# Editing a minibinder against leukocyte cysteine proteinase inhibitor 1

The target is leukocyte cysteine proteinase inhibitor 1 from Archelosauria.

Target sequence: MMTGGLSDTKAATPEIQHIVNQVKPQFESKENRNCAMFVAIAYRTQVVAGTIYFIKVQVSDATYAHLKVFQSLPHENEGPSLVSFQTGKTRDDPLTYF

Starting binder sequence: SNAAKEWFDSLSKEGQREYGAQIFRAVNLRAESILRDGREGKGDIDDLIEEQEILIEVIESFKKMYSSNKEFVEDAEKYLKKFRSMLKELKKMQ

Computed backbone of the complex, before any changes:
């Protein structure tokens, strides 16, 4: 497995929210639910052949999910892909490697 | 980035309003949770202050990126004012 260091936790940006919006249908399909709220709060990155994003997303008033999202290198012209996720997270649950 | 801005600009005015409402509701709930922890003596106050400062930077970045929508900017400025007031309260707890 190729792994780089995991970045510090960073505040979400409009660009991170855009990644989150693109994988939202994948999350909703796997969770069999529609999310009225799906707002990126914070993220960490890991360099691979591309980038892995670990993103804390608010999915209800008090509940969060952590998403693992892969973005390939730009020349591959592929959108981000939802690799896995964890549900039932709180505001203060840290973003960890998974 | 251009992709995020292009996407937002492609939405109807109602779509932009709904998107903004989603963003601001989420960040506001997080800000209220941070302040509640501070008031209850939960967690490290310096960490809570840092969390609140990061939230303010998040809203500033969204305001800048989506400045084409004046309603979005006005709402962002309202929340920034609120969040800065909450930050002042947290700092009094140090």
């Amino acid at each position: 497995m190729m792994t780089g260091g995991l970045s510090d936790t960073k505040a979400a940006t409009p660009e991170i929210q855009h990644i989150v919006n693109q994988v939202k249908p994948q999350f909703e399909s796997k969770e069999n639910r529609n999310c009225a709220m799906f707002v990126a709060i914070a993220y960490r990155t890991q360099v691979v052949a591309g980038t892995i994003y670990f993103i804390k997303v608010q999915v209800s008033d008090a509940t969060y999910a952590h998403l693992k999202v892969f973005q390939s290198l730009p020349h591959e012209n592929e959108g981000p892909s939802l690799v896995s996720f964890q549900t039932g997270k709180t505001r203060d649950d840290p973003l960890t490697y998974f | 980035s251009n992709a995020a801005k292009e996407w937002f600009d492609s939405l109807s005015k109602e779509g932009q309003r709904e998107y903004g409402a989603q963003i601001f509701r989420a960040v506001n709930l997080r800000a209220e949770s941070i302040l509640r922890d501070g008031r209850e003596g939960k967690g490290d106050i310096d960490d809570l202050i840092e969390e609140q400062e990061i939230l303010i930077e998040v809203i500033e970045s969204f305001k800048k990126m989506y400045s084409s929508n004046k309603e979005f900017v006005e709402d962002a400025e309202k929340y920034l004012k609120k969040f800065r007031s909450m930050l002042k309260e947290l700092k009094k707890m140090q």

All structures and binding outcomes here are computed predictions, and none has been measured in an experiment.

## The target's helix and Arg91

With A4E installed, the binder is predicted to be inferior to the parent sequence, meaning the best design so far. Ala4, in the binder's first helix, rests against Pro14 and His18 of the target's helix. Glutamate keeps both contacts but brings a negative charge near target Glu15, so repulsion is a likely cause. Binder Tyr66 also loses touch with Pro14.

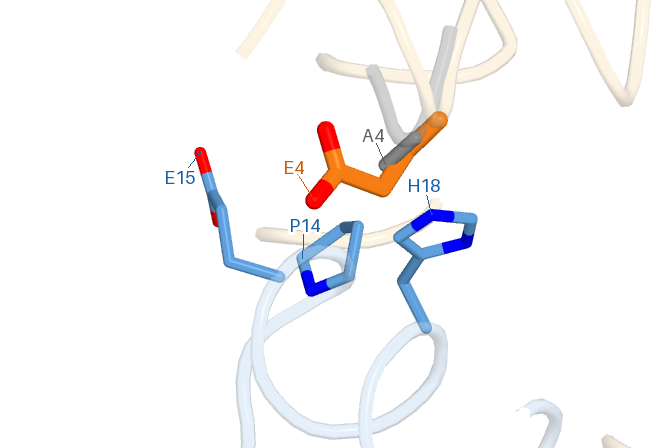
A4E beside Pro14, Glu15 and His18, with the old side chain gray, the new one orange and target residues blue. Here and below, any dashes link polar atoms that lie close in one sampled model; the description keeps to bonds found in a majority of the models.

For D37K with E51Q, the prediction is greatly weakened binding. Asp37 and Glu51, in the binder's second and third helices, both form salt bridges with target Arg91. Lys37 instead sets a positive charge beside it, while neutral Gln51 hydrogen-bonds to target Arg91 and Asp92. Losing the charge pairing probably hurts, though the trial cannot separate the edits.

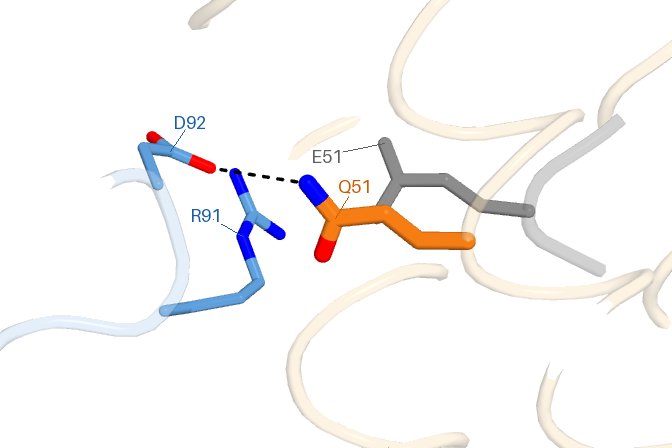
E51Q with target Arg91 and Asp92.

Next to the parent sequence, the F62W variant is predicted to bind far worse. Phe62, in the binder's third helix, lies against target Thr13, Pro14 and Gln17. Tryptophan keeps Pro14 and reaches target Val39 but gives up the others, suggesting that the larger ring cannot sit the same way.

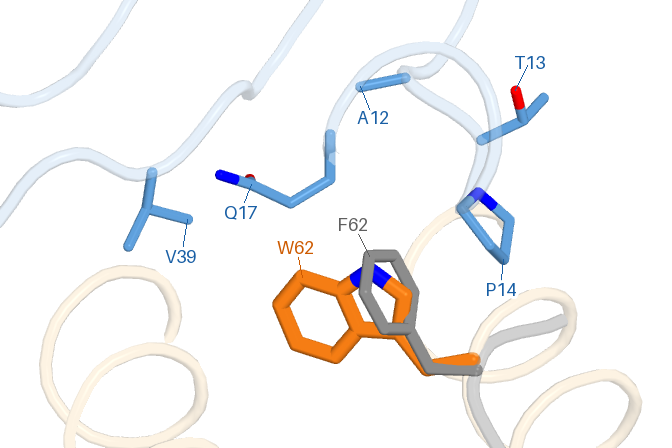
F62W among target Thr13, Pro14, Gln17 and Val39.

## Binder position 26 and the target's strands

Once A26G is introduced, the binder is expected to become neither tighter nor weaker, and the edit is not kept. Ala26, in the binder's second helix, touches target Met37 and Val39, whereas glycine only grazes them and nearby Gln58. The alanine methyl group seems to contribute little.

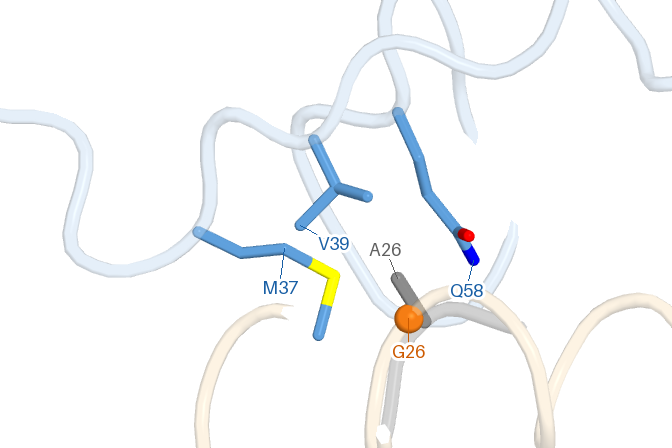
A26G facing target Met37, Val39 and Gln58.

With A26H installed, the design is predicted to be a superior binder. His26 leaves target Met37 and Val39 for Ile41 and Arg91, and hydrogen-bonds to target Tyr64. A ring that offers both surface and polar nitrogens plausibly suits this mixed patch. The whole binder also shifts: its Trp7 moves from target His18 to Gln17 and Asn21, and its Ala3 takes over at His18. A26H joins the parent sequence.

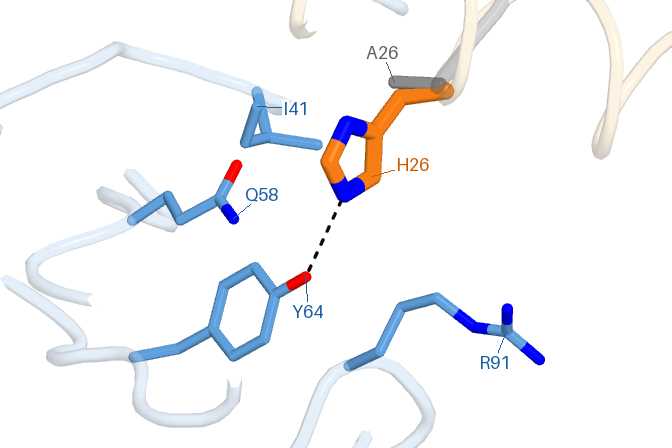
A26H near target Ile41, Tyr64 and Arg91, with the old binder laid onto the new pose.

## Around target Pro14 and Gln58

For A4L with Y66K, the predicted result is much weaker binding than the new parent sequence. Binder Ala4 and the loop residue Tyr66 both touch target Pro14. The variant cannot be placed reliably on the target, so contacts offer no explanation, and neither edit can be singled out.

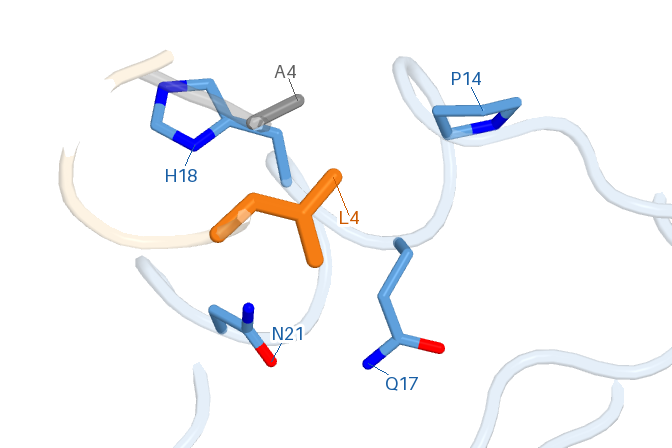
A4L with target Pro14, Gln17, His18 and Asn21.

Compared with the parent sequence, the variant carrying R25K and F62Y is modelled to bind far worse. Arg25, in the binder's second helix, only brushes target Gln58, Asp61 and Tyr64, and lysine finds no lasting partner. Binder Phe62 now covers target Ala12, Thr13 and Pro14, while tyrosine touches Pro14 and Gln17. The binder shifts, returning its Trp7 to target His18. Either edit could be responsible.

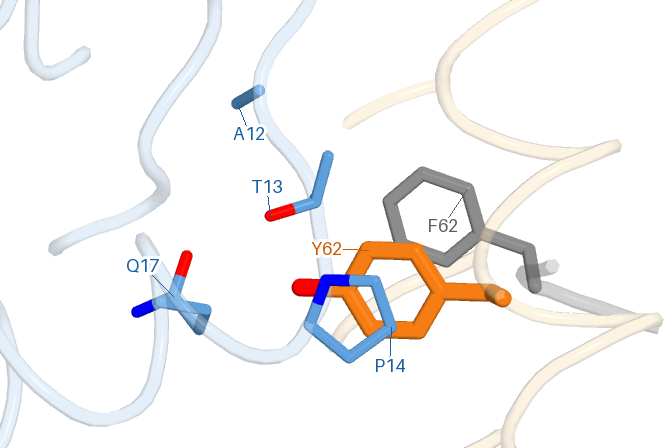
F62Y with target Ala12, Thr13, Pro14 and Gln17.

Once Q22R and F62L are introduced, predicted binding becomes far weaker. Gln22, in the binder's second helix, touches target Met37 and hydrogen-bonds to target Gln58. Arginine adds length and charge there, while leucine removes the aromatic ring beside target Pro14. No dependable pose emerges to show which change matters.

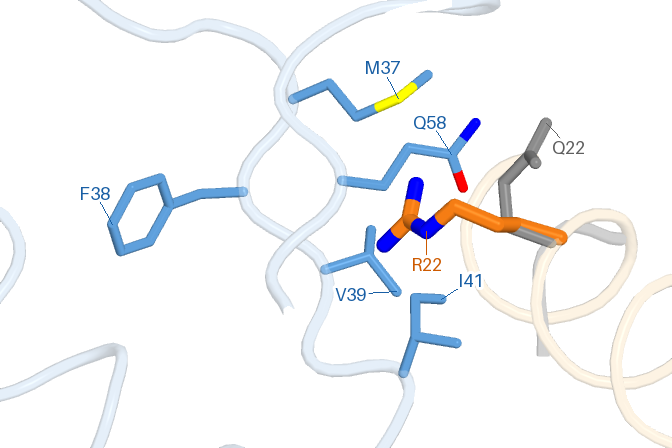
Q22R near target Met37, Val39 and Gln58, with the variant laid onto the earlier pose.

With Q22M alone installed, the binder is expected to prove far inferior. Again its placement is uncertain. Methionine is close to glutamine in size but lacks the amide, which suggests that the hydrogen bond to target Gln58 matters.

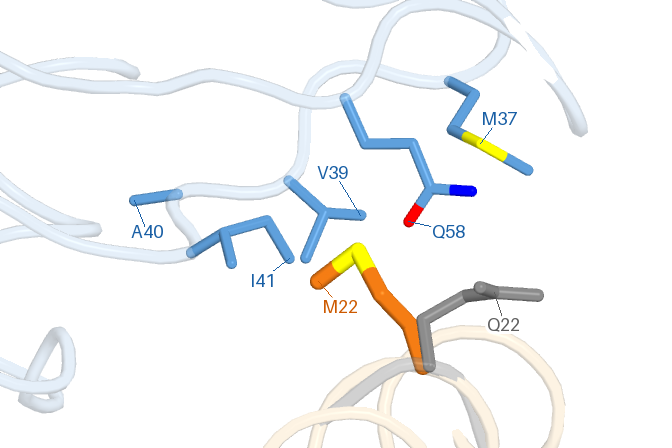
Q22M near target Met37, Ile41 and Gln58, with the variant laid onto the earlier pose.

For Q22Y with L29W, the computed call is weakened binding. Binder Tyr22 abandons target Gln58, touching target Val39 and hydrogen-bonding to the backbone of neighboring Phe38. Further along the same binder helix, Leu29 contacts target Arg91, whereas Trp29 meets target Asp61. The pose shifts, and the new contacts apparently fail to make up for the old.

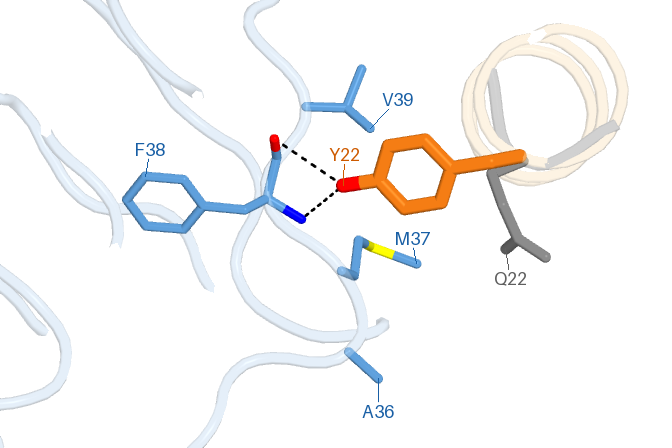
Q22Y near target Met37, Phe38 and Val39, with the old binder laid onto the new pose.

Next to the parent sequence, the F62H variant is predicted to bind far worse. Histidine keeps target Pro14 but loses Ala12 and Thr13, and binder Trp7 again returns to target His18. In this background, the smaller, more polar ring seems unable to hold the pose that phenylalanine supports.

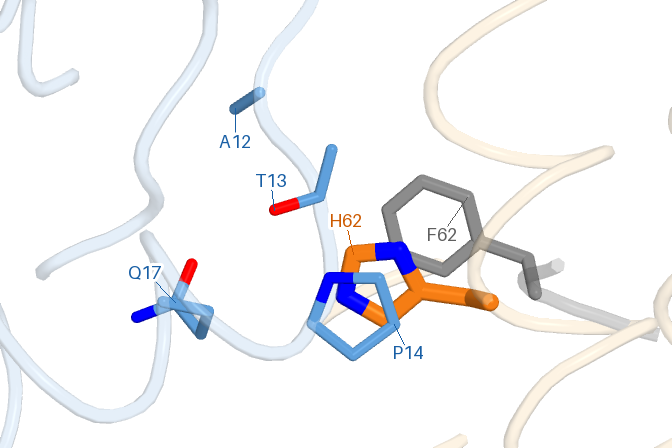
F62H with target Ala12, Thr13, Pro14 and Gln17.

Once A4P and M65W are introduced, the design becomes a tighter binder by prediction. Both positions stay on target Pro14. Trp65, in the binder's third helix, adds a hydrogen bond to target Glu15, and binder Ser61 now reaches Pro14 too, although some contacts with target Ala11, Ala12 and Val39 lapse. Aromatic rings often sit well against proline, and proline is well tolerated near a helix's start, so either edit may help. Both are carried forward alongside A26H.

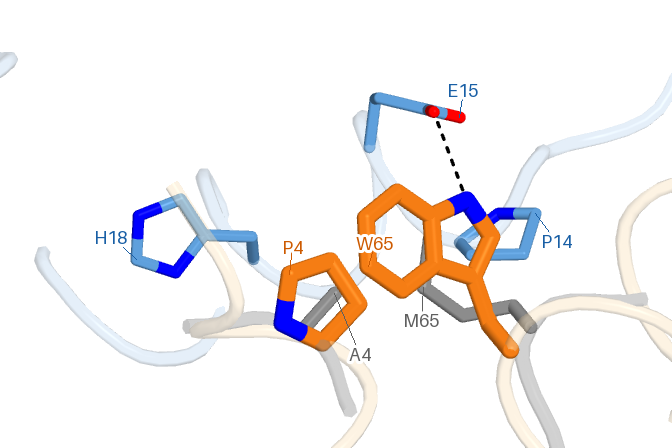
M65W and A4P around target Pro14, Glu15 and His18.

## Along the binder's second helix

With Y19F and G38A installed, the binder is predicted to be equivalent to the parent sequence. Binder Phe19 touches target Gln17 and Val39 just as tyrosine does, so the hydroxyl appears dispensable. Binder position 38 makes no sustained contact as either glycine or alanine. Neither edit is kept.

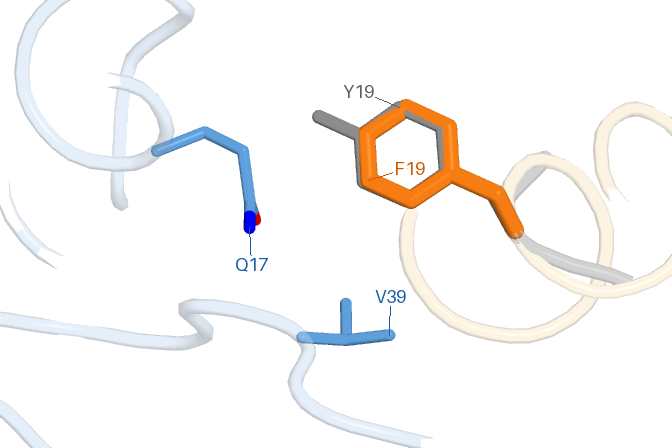
Y19F with target Gln17 and Val39.

For H26A with F62H, predicted binding is about unchanged, and the parent sequence stays. Binder position 26 trades target Ile41, Tyr64 and Arg91 for Met37, Val39 and a backbone hydrogen bond to Gln58. Binder His62 keeps target Pro14 but loses Thr13. The pose shifts, bringing binder Pro4 against target Glu15 and His18. This arrangement may depend less on Phe62, though the contacts do not settle why histidine is tolerated here.

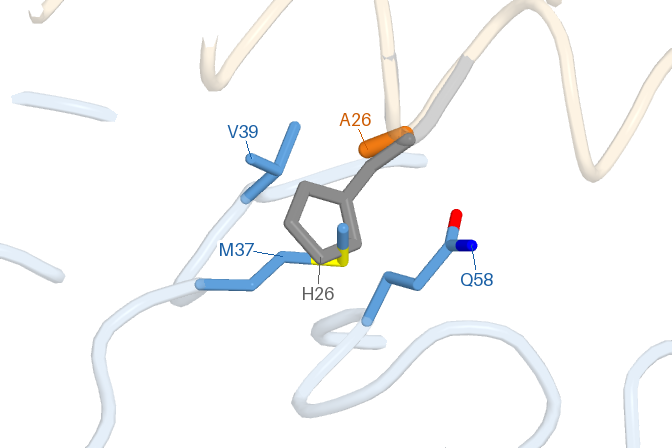
H26A near target Met37, Val39 and Gln58, with the old binder laid onto the new pose.

Against the current parent sequence, the Q22M variant is modelled to bind worse. This time it has a pose: binder Met22 lies against target Met37, Val39 and Gln58, without the hydrogen bond to Gln58. Broader nonpolar contact seems a poor substitute for that bond.

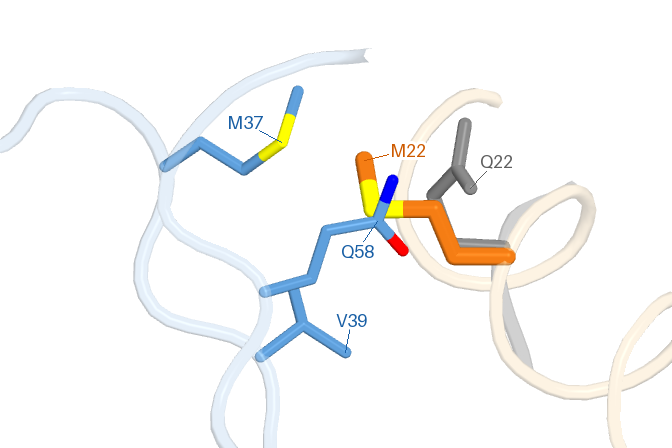
Q22M with target Met37, Val39 and Gln58.

Once R25W is introduced, the binder is expected to become far weaker. Binder Arg25 sits close to target Arg91, so removing its charge might look helpful. Yet the variant finds no reliable pose. The bulky ring may not fit, but there are no contacts to confirm this.

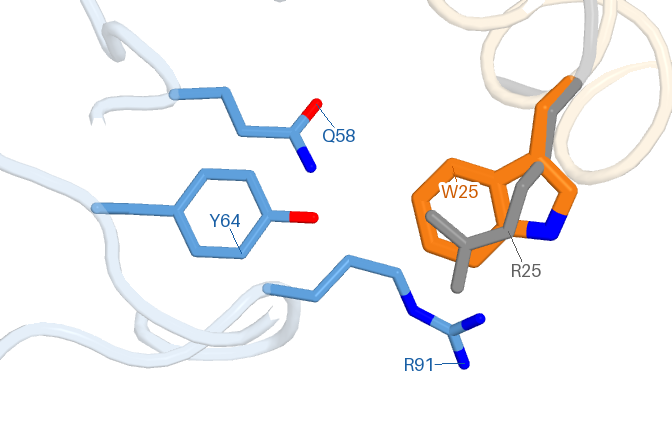
R25W near target Gln58, Tyr64 and Arg91, with the variant laid onto the earlier pose.

With H26A and I34V installed, the binder is predicted to be inferior. Binder Ala26 loses the hydrogen bond to target Tyr64 and returns to target Met37 and Val39. Binder Val34 touches target Arg91, where Ile34 has no stable contact, but in the shifted pose binder Trp7 and Tyr19 leave target Gln17. Losing histidine is a plausible cause, although the same reversion is tolerated alongside F62H.

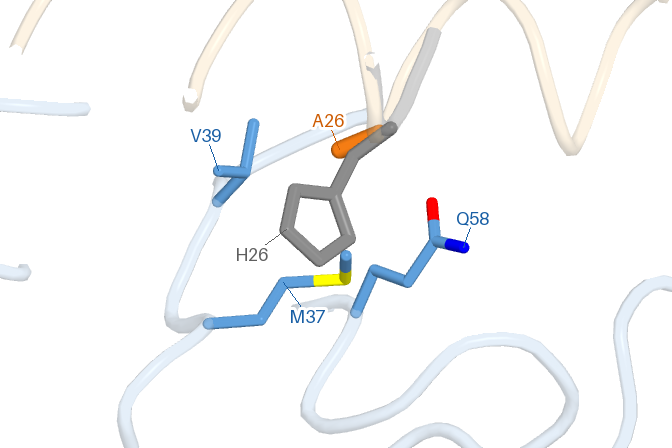
H26A facing target Met37, Val39 and Gln58, with the old binder laid onto the new pose.

## The whole interface

The best design carries A4P, A26H and M65W. It is predicted to bind far better than the start, with a confidently modelled interface.

Final sequence: SNAPKEWFDSLSKEGQREYGAQIFRHVNLRAESILRDGREGKGDIDDLIEEQEILIEVIESFKKWYSSNKEFVEDAEKYLKKFRSMLKELKKMQ

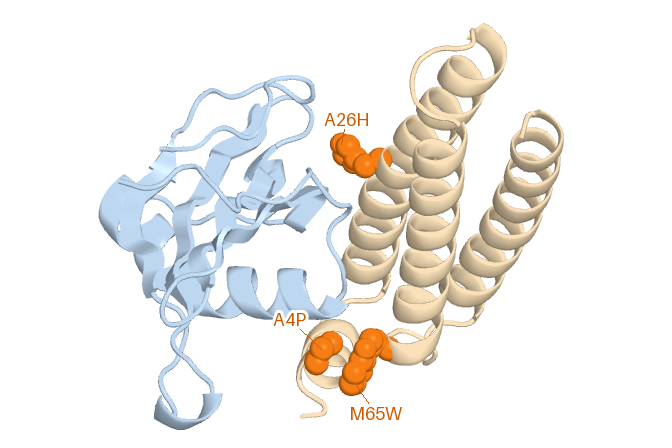
The final complex, with the target pale blue, the binder pale orange and the side chains changed by A4P, A26H and M65W as orange spheres.

The predictions favor a binder that surrounds target Pro14 with rings: Pro4, Phe62, Trp65 and Tyr66, with Trp65 also hydrogen-bonding to target Glu15. Pro4 and Trp65 are supported only as a pair. Against the target's strands, they favor side chains that both pack and hydrogen-bond, namely binder Gln22 with target Gln58 and binder His26 with target Tyr64. The binder's aromatic Trp7 and Tyr19 cover target Gln17, and phenylalanine appears to serve equally at position 19.

The predictions disfavor a negative charge at binder position 4, methionine at 22 and tryptophan at 25. Every variant that replaces Phe62 while keeping His26 fares much worse. In the starting pose, they also disfavor replacing both acidic partners of target Arg91 with lysine and glutamine.